# Nanobody substitutions against Enterococcus RelE

A tyrosine at one end of a largely hydrophobic strand marks this site on the addiction module toxin RelE from Enterococcus, with a helix and a polar loop nearby. The binder is a 126-residue nanobody. All structures and outcomes here are computed predictions, not measurements.

Target sequence: MTKFKEFLAPSIDAQITDFFKDQAEKNPDDVFEYLDLVAINNDRIMLIYRQTNKSVYQFKSLVKSVQ

Starting nanobody: QVQLQESGGGLVQAGGSLRLSCAASGGTSSLLSMAWFRQAPGKAREFAAGIRKIGGTTDYEDSVKGRFTISRDNAKNTMYLQMNSLKPEDTAVYYCAASRRQRAGYRLREEEYQYWGKGTQVTVSS

Predicted structure:
């Protein structure tokens, strides 16, 4: 399922890292994939991400594991 | 307003090195992707190297891989291109570019860069 999360500057890197760490801890049966980041303005960044149950996740893990 | 200013271009002999700088000002927290493009005389402008703000991953055109190193100093809002083992075919105007977008796993197209510097000339003599 495609989802969005807004972050306020500064320290967006750390906030995104903490967000995914927290999401993974709360949802151990799911895979989280960042798809896009778009700056809405100088202070606001929109994260676009996907949350998929591990049982249905297969083709996208192949692309990620090659990197 | 975001402004990008390149520096560090010049004349160098083949096999030499140069370091390009791109200083960014105005709204720099919105610059999620930065890249160097280059345009040789009579040719289309092409991607050379790129760096993502979030995660810090880099991307290189095959012809420069292993010779060029892109880096970013977020405290100074400055991107660098270390160019080693320069060849005459590296002769071009080098442009700094920035985008408000960062895409996972894929290179942004040239059209997705909203901000551009004026360019700096690099000339590699044989």
């Amino acid at each position: 399922m495609t989802k969005f999360k807004e972050f306020l500057a500064p320290s967006i890197d750390a906030q995104i890292t903490d967000f995914f760490k927290d999401q993974a801890e709360k949802n151990p049966d799911d895979v989280f994939e960042y798809l896009d980041l778009v700056a809405i303005n100088n202070d606001r960044i929109m994260l676009i991400y996907r949350q998929t149950n591990k049982s249905v996740y297969q083709f996208k893990s192949l692309v990620k594991s090659v990197q | 307003q975001v402004q990008l200013q390149e520096s560090g271009g010049g004349l160098v002999q083949a096999g030499g090195s140069l370091r390009l700088s791109c200083a960014a000002s105005g709204g720099t927290s919105s610059l999620l992707s930065m890249a160097w493009f280059r345009q040789a005389p009579g040719k289309a402008r092409e991607f050379a190297a790129g760096i993502r703000k979030i995660g810090g991953t880099t991307d290189y055109e095959d012809s420069v891989k292993g010779r060029f190193t892109i880096s970013r100093d977020n405290a100074k809002n400055t991107m660098y291109l270390q160019m080693n083992s320069l060849k005459p075919e590296d002769t071009a105007v080098y442009y700094c570019a920035a985008s408000r977008r960062q895409r996972a796993g894929y290179r942004l197209r040239e059209e997705e860069y909203q901000y551009w510097g004026k360019g700096t000339q690099v000339t590699v003599s044989s």

Numbering is sequential along each chain rather than by an antibody scheme. Every substitution is in the binder and is made on the working design, the best so far. A design is carried forward only if it improves on that reference.

## S30R/A104L

S30 in CDR1 grazes target A39, N41 and N42. A104 in CDR3 rests against target Y34 and L35, with a backbone hydrogen bond to L35. The predicted binding verdict is much worse. No reliable pose emerges. Leucine may crowd the paired backbones, but the arginine could equally be responsible.

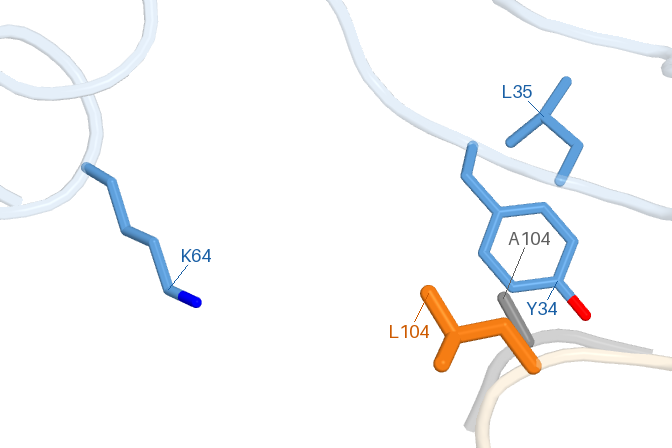
A104L beside target Y34, L35 and K64, with the old side chain gray, the new one orange and target residues blue. Dashes in these pictures mark polar contacts in a single prediction; a bond that most other predictions lack is treated as absent in the text.

## Q102Y/G105L

In CDR3, Q102 hydrogen-bonds to target Y34, lies against L37 and pairs with its backbone, while G105 has no lasting contact. The mutant should bind far less avidly than the working design. Its placement is uncertain. Either a bulky ring or the loss of a flexible glycine could distort the loop.

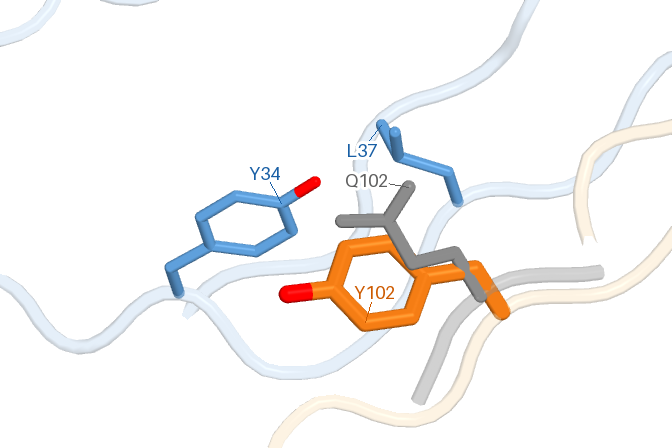
Q102Y with target Y34 and L37.

## G27S/S30F

Both CDR1 residues only brush the target, G27 at N42 and S30 at A39, N41 and N42. Predicted affinity is maintained. S27 stays peripheral, while F30 spreads over target A9, A39, N42, D43, R44 and I45. Binder R100 gains contact with target N41, but S29 loses its hydrogen bond to N42, so gains and losses may cancel.

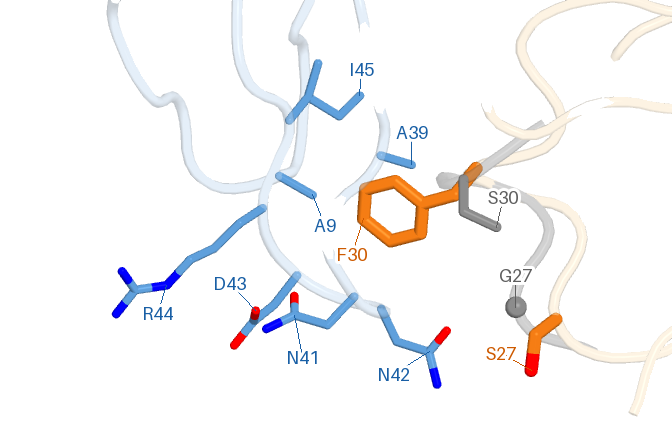
G27S/S30F near target A9, A39 and N41 through I45.

## R100I/Q102R

CDR3 residues R100 and Q102 pair with the backbones of target A39 and L37, and Q102 also bonds to Y34. Modelled binding worsens sharply. The complex has no dependable arrangement. Both substitutions alter the segment running along the target strand, and their effects cannot be separated.

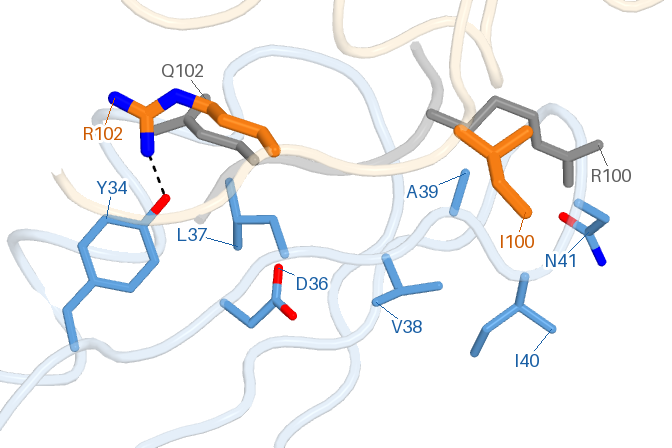
R100I/Q102R beside target Y34 and D36 through N41.

## S29R

S29 in CDR1 hydrogen-bonds to the backbone of target N42. The mutant should bind more avidly, and it becomes the working design. R29 keeps a bond to that backbone, lies against N42 and forms a salt bridge with target D43. The backbones of binder residues 28 to 30 now also bond to N42. The long, positive side chain probably helps seat CDR1 on this acidic loop.

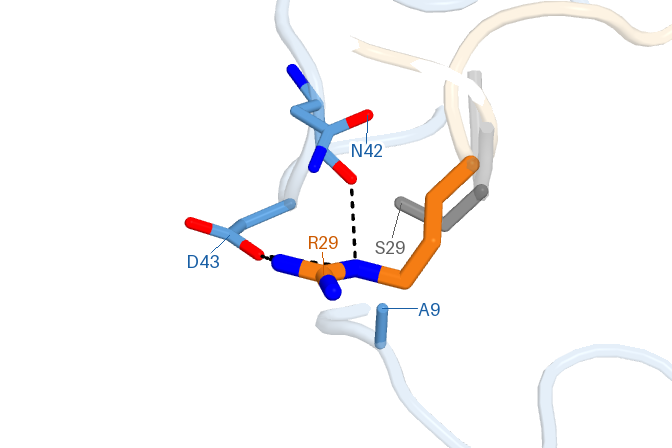
S29R with target A9, N42 and D43.

## R103S

R103 in CDR3 makes only glancing contact with target Y34, L35 and D36. Predicted affinity holds level. Serine skims the same residues, suggesting that the arginine side chain contributes little despite the nearby aspartate.

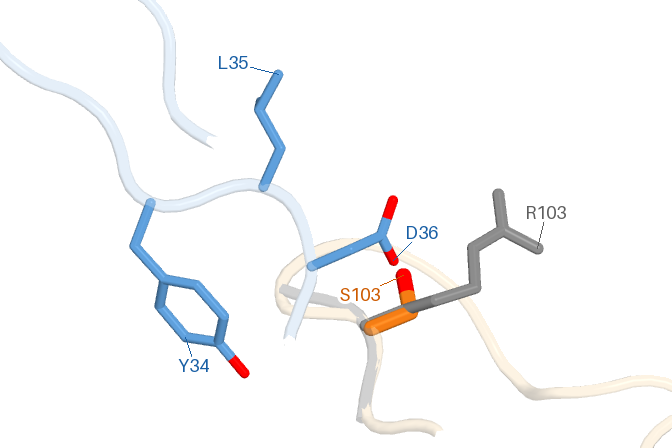
R103S beside target Y34, L35 and D36.

## I54T/Q102T

I54 in CDR2 sits against target D13 and L37, and Q102 bonds to Y34. The computed verdict is a large loss of binding. T54 keeps the same neighbours, and T102 still pairs with L37 but loses the bond to Y34. Binder R101 picks up target V38. Shorter side chains may fill the interface poorly, though neither is tested alone.

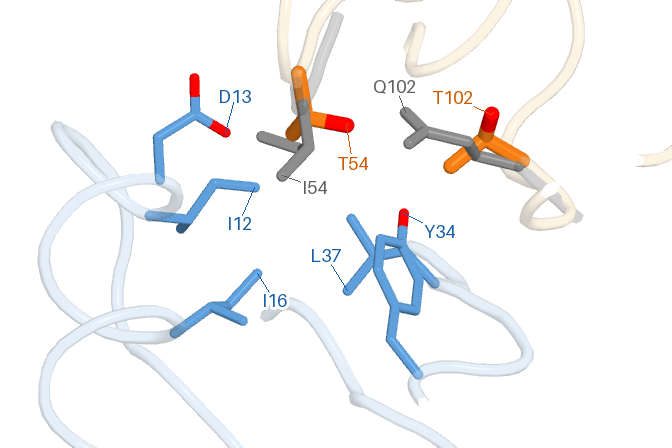
I54T/Q102T among target I12, D13, I16, Y34 and L37.

## Q102L

Q102 presents a polar amide to target Y34 while lying along L37. The mutant is expected to bind less avidly. Leucine touches both residues and preserves the backbone pairing, but its side chain cannot hydrogen-bond. Hydrophobic contact apparently does not replace what the amide offers.

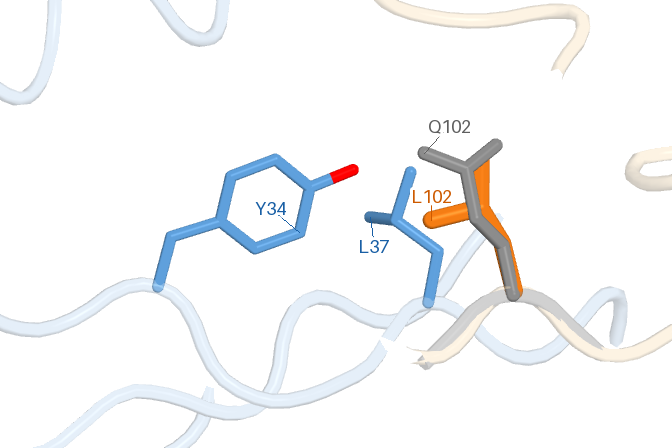
Q102L with target Y34 and L37.

## Q102K

The same glutamine, bridging target Y34 and L37, becomes a lysine. Predicted affinity falls steeply. K102 still bonds to Y34, now through its backbone too, and keeps its contacts with L37, so the contacts do not explain the drop. A charge may be costly between these hydrophobic side chains, where a neutral amide fits.

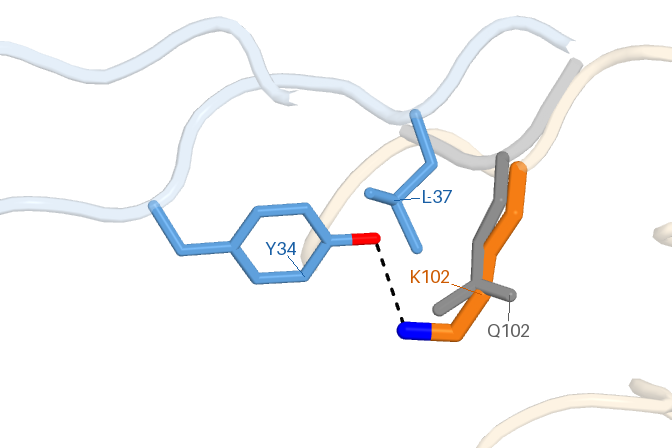
Q102K with target Y34 and L37.

## R29L/K53G

R29 bonds to target N42 and forms the salt bridge with D43, while K53 in CDR2 just reaches D13. The predicted verdict is far weaker binding. No trustworthy pose is found. Leucine lacks a polar group for the target loop, and glycine may loosen CDR2; either could matter.

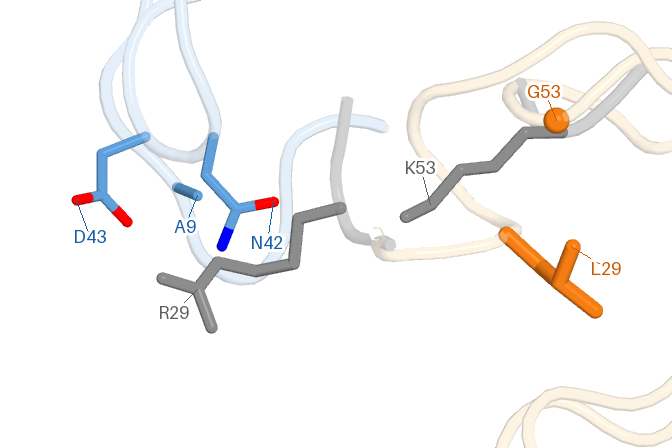
R29L/K53G laid onto the earlier design's pose, near target A9, N42 and D43.

## T28L/R100F

T28 in CDR1 bonds to target N42 through its backbone, and R100 bonds to the backbones of A39 and I40. The mutant should bind less avidly. L28 retains a backbone bond to N42. F100 still pairs with A39 and meets V38, but the bond to I40 goes. Binder R29 also lets go of N42, although S30 adds a bond there. The lost polar contacts plausibly outweigh the gains.

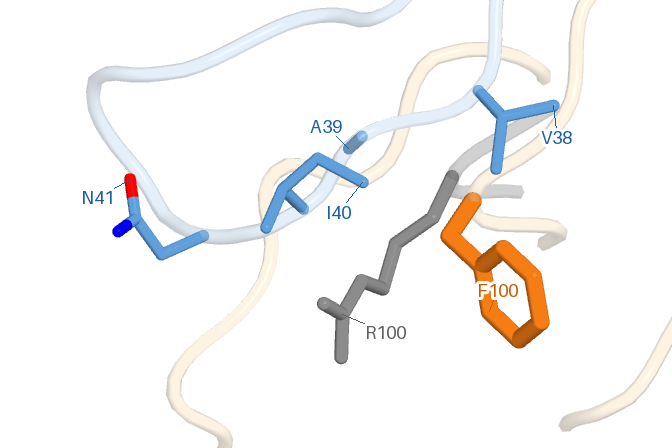
R100F beside target V38, A39, I40 and N41.

## L32I/Y106F

L32 in CDR1 nestles among target L37, V38, A39 and I45, whereas Y106 in CDR3 has no persistent contact. Computed affinity decreases. I32 reaches L37 and V38 but loses A39 and I45, and F106 stays off the target. Branching nearer the backbone probably fits this patch less well, although an indirect effect of F106 remains possible.

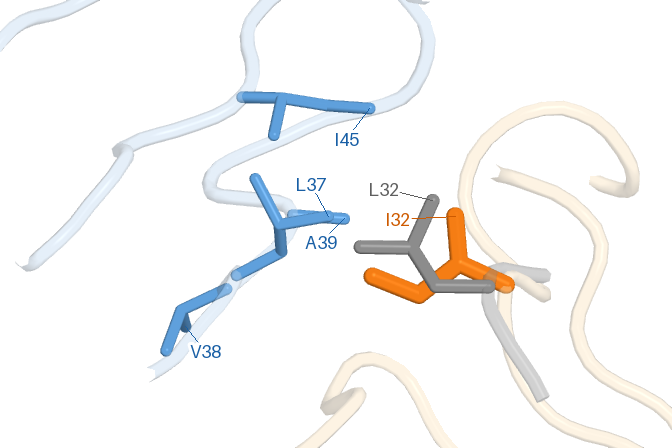
L32I with target L37, V38, A39 and I45.

## I54H

I54 lies between D13 on the target helix and L37 on the strand. Modelled binding is steady. Histidine keeps both contacts, adds target I12 and hydrogen-bonds to D13. A ring evidently fits, but the cost of burying polar atoms may offset the new bond.

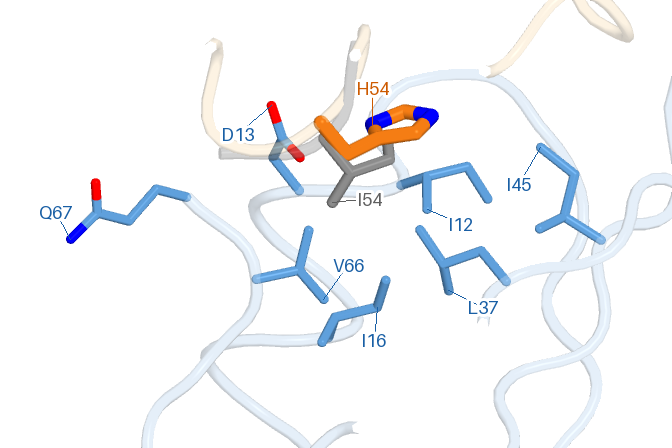
I54H among target I12, D13, I16, L37, I45, V66 and Q67.

## T28V/L32D

T28 offers its backbone to target N42, and L32 covers the patch around L37 and I45. The mutant should bind much less avidly. The model cannot place it with confidence. A carboxylate against hydrophobic residues is the likelier cause, but the valine is not tested separately.

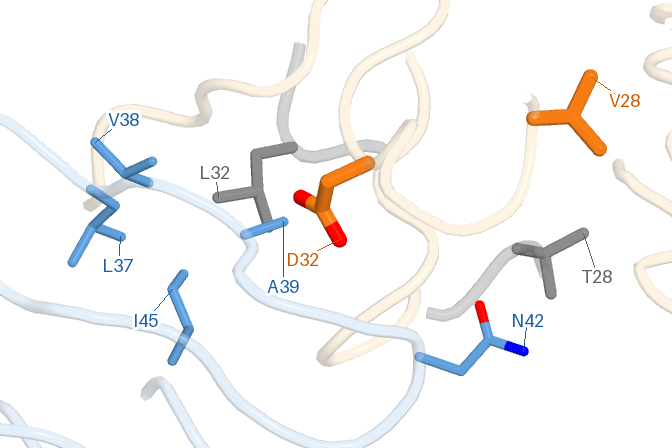
T28V/L32D near target L37, V38, A39, N42 and I45.

## R29N/I54F

R29 engages target N42 and D43, and I54 contacts D13 and L37. Predicted affinity increases, making this the working design. N29 gives up the salt bridge but lies against target A9 and N42, keeping a backbone bond to N42. F54 extends to target I16 and Y34, and binder Q102 now leans on Y34 too. The aromatic ring may fill the space between helix and strand better, though the gain belongs to the pair.

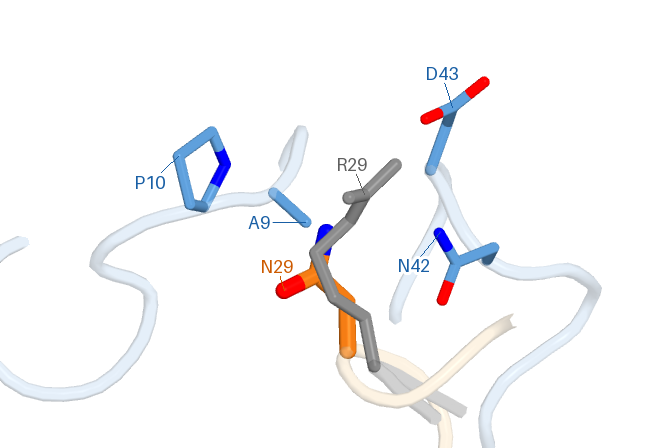
R29N with target A9, P10, N42 and D43.

## L32F/R100P

L32 covers target L37, V38, A39 and I45. R100 pairs with A39, rests against it and bonds to the I40 backbone. The predicted binding verdict is worse. F32 trades V38 for I12, P100 keeps only a backbone bond to A39, and binder R101 gains V38. A poorly fitting ring or the lost arginine contacts could account for the decline.

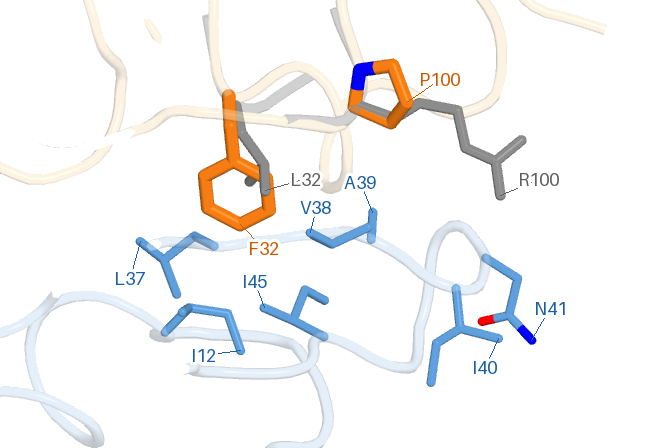
L32F/R100P beside target I12, L37 through N41, and I45.

## T28Y/L32Y

T28 bonds to target N42, and L32 occupies the hydrophobic patch. The mutant is predicted to bind less avidly. Y32 loses V38 but hydrogen-bonds to target D13, with which binder K53 now forms a salt bridge. Y28 drifts off the target and N29 loses A9 and N42, although S30 gains a bond to N42. The larger rings seem to displace CDR1.

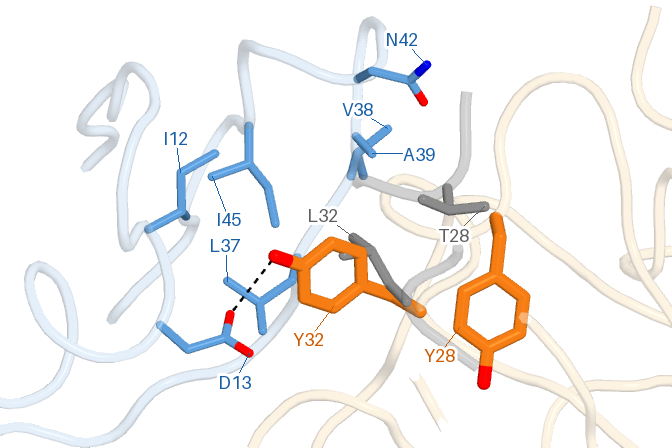
T28Y/L32Y near target I12, D13, L37, V38, A39, N42 and I45.

## L32K/Q102K

L32 and Q102 both contact target L37, and Q102 also holds Y34. Computed affinity drops heavily. No credible pose results. Q102K was already damaging alone, and another charge on the hydrophobic surface is unlikely to help.

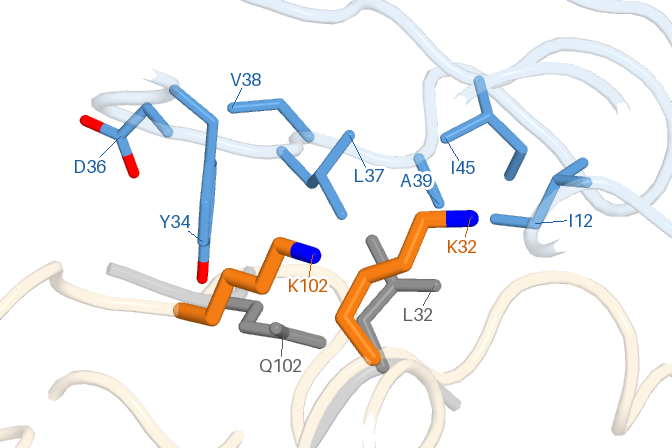
L32K/Q102K laid onto the earlier design's pose, near target I12, Y34, D36 through A39, and I45.

## S30Q/R52Y

S30 bonds to target N42 through its backbone, and R52 in CDR2 grazes Y34. The predicted verdict is improved binding, and both substitutions are kept. Q30 retains the bond and also lies against N42, while Y52 makes no stable contact. The backbones of binder G55 and Q102 gain bonds to target D13 and Y34, respectively. Closer contact at N42 or a resettled CDR2 could explain the gain.

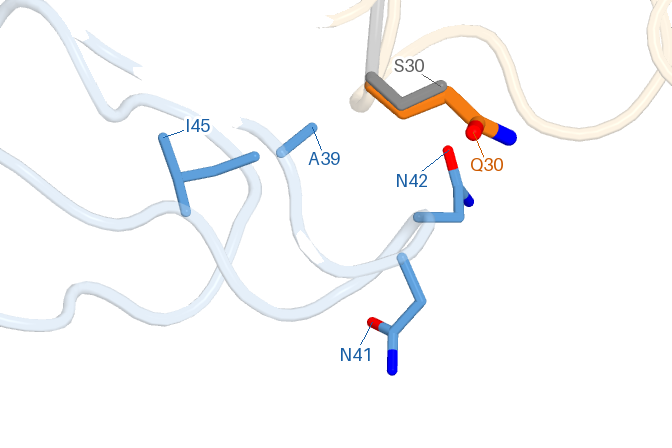
S30Q with target A39, N41, N42 and I45.

## The resulting design

The best design carries S29N/S30Q/R52Y/I54F. It is predicted to bind far better than the starting nanobody, with a confidently modelled interface.

Final sequence: QVQLQESGGGLVQAGGSLRLSCAASGGTNQLLSMAWFRQAPGKAREFAAGIYKFGGTTDYEDSVKGRFTISRDNAKNTMYLQMNSLKPEDTAVYYCAASRRQRAGYRLREEEYQYWGKGTQVTVSS

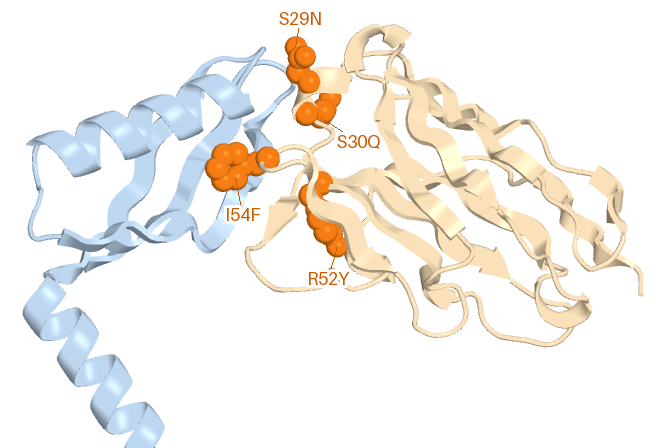
The whole final complex, with the target pale blue, the binder pale orange and side chains that differ from the start as orange spheres.

## What the target wants

The predictions favor a CDR3 that runs along the target strand, with binder R100, Q102 and A104 pairing with the backbones of A39, L37 and L35, and R101 forming a salt bridge with D36. Position 102 prefers glutamine, neutral yet able to bond to target Y34. Binder position 103 tolerates serine.

Leucine at binder position 32 suits the patch formed by target L37, V38, A39 and I45, and phenylalanine at 54 suits the space among D13, I16, Y34 and L37. Binder residues 28 to 30 should hold their backbones against target N42, with polar side chains such as arginine or asparagine at 29 and glutamine at 30.

The predictions discourage replacing Q102. Designs with charges or rings at 32, bulky residues at 28 or nonpolar residues at 100 also fare poorly, though that evidence comes from paired substitutions. Extra contacts alone do not guarantee stronger predicted binding.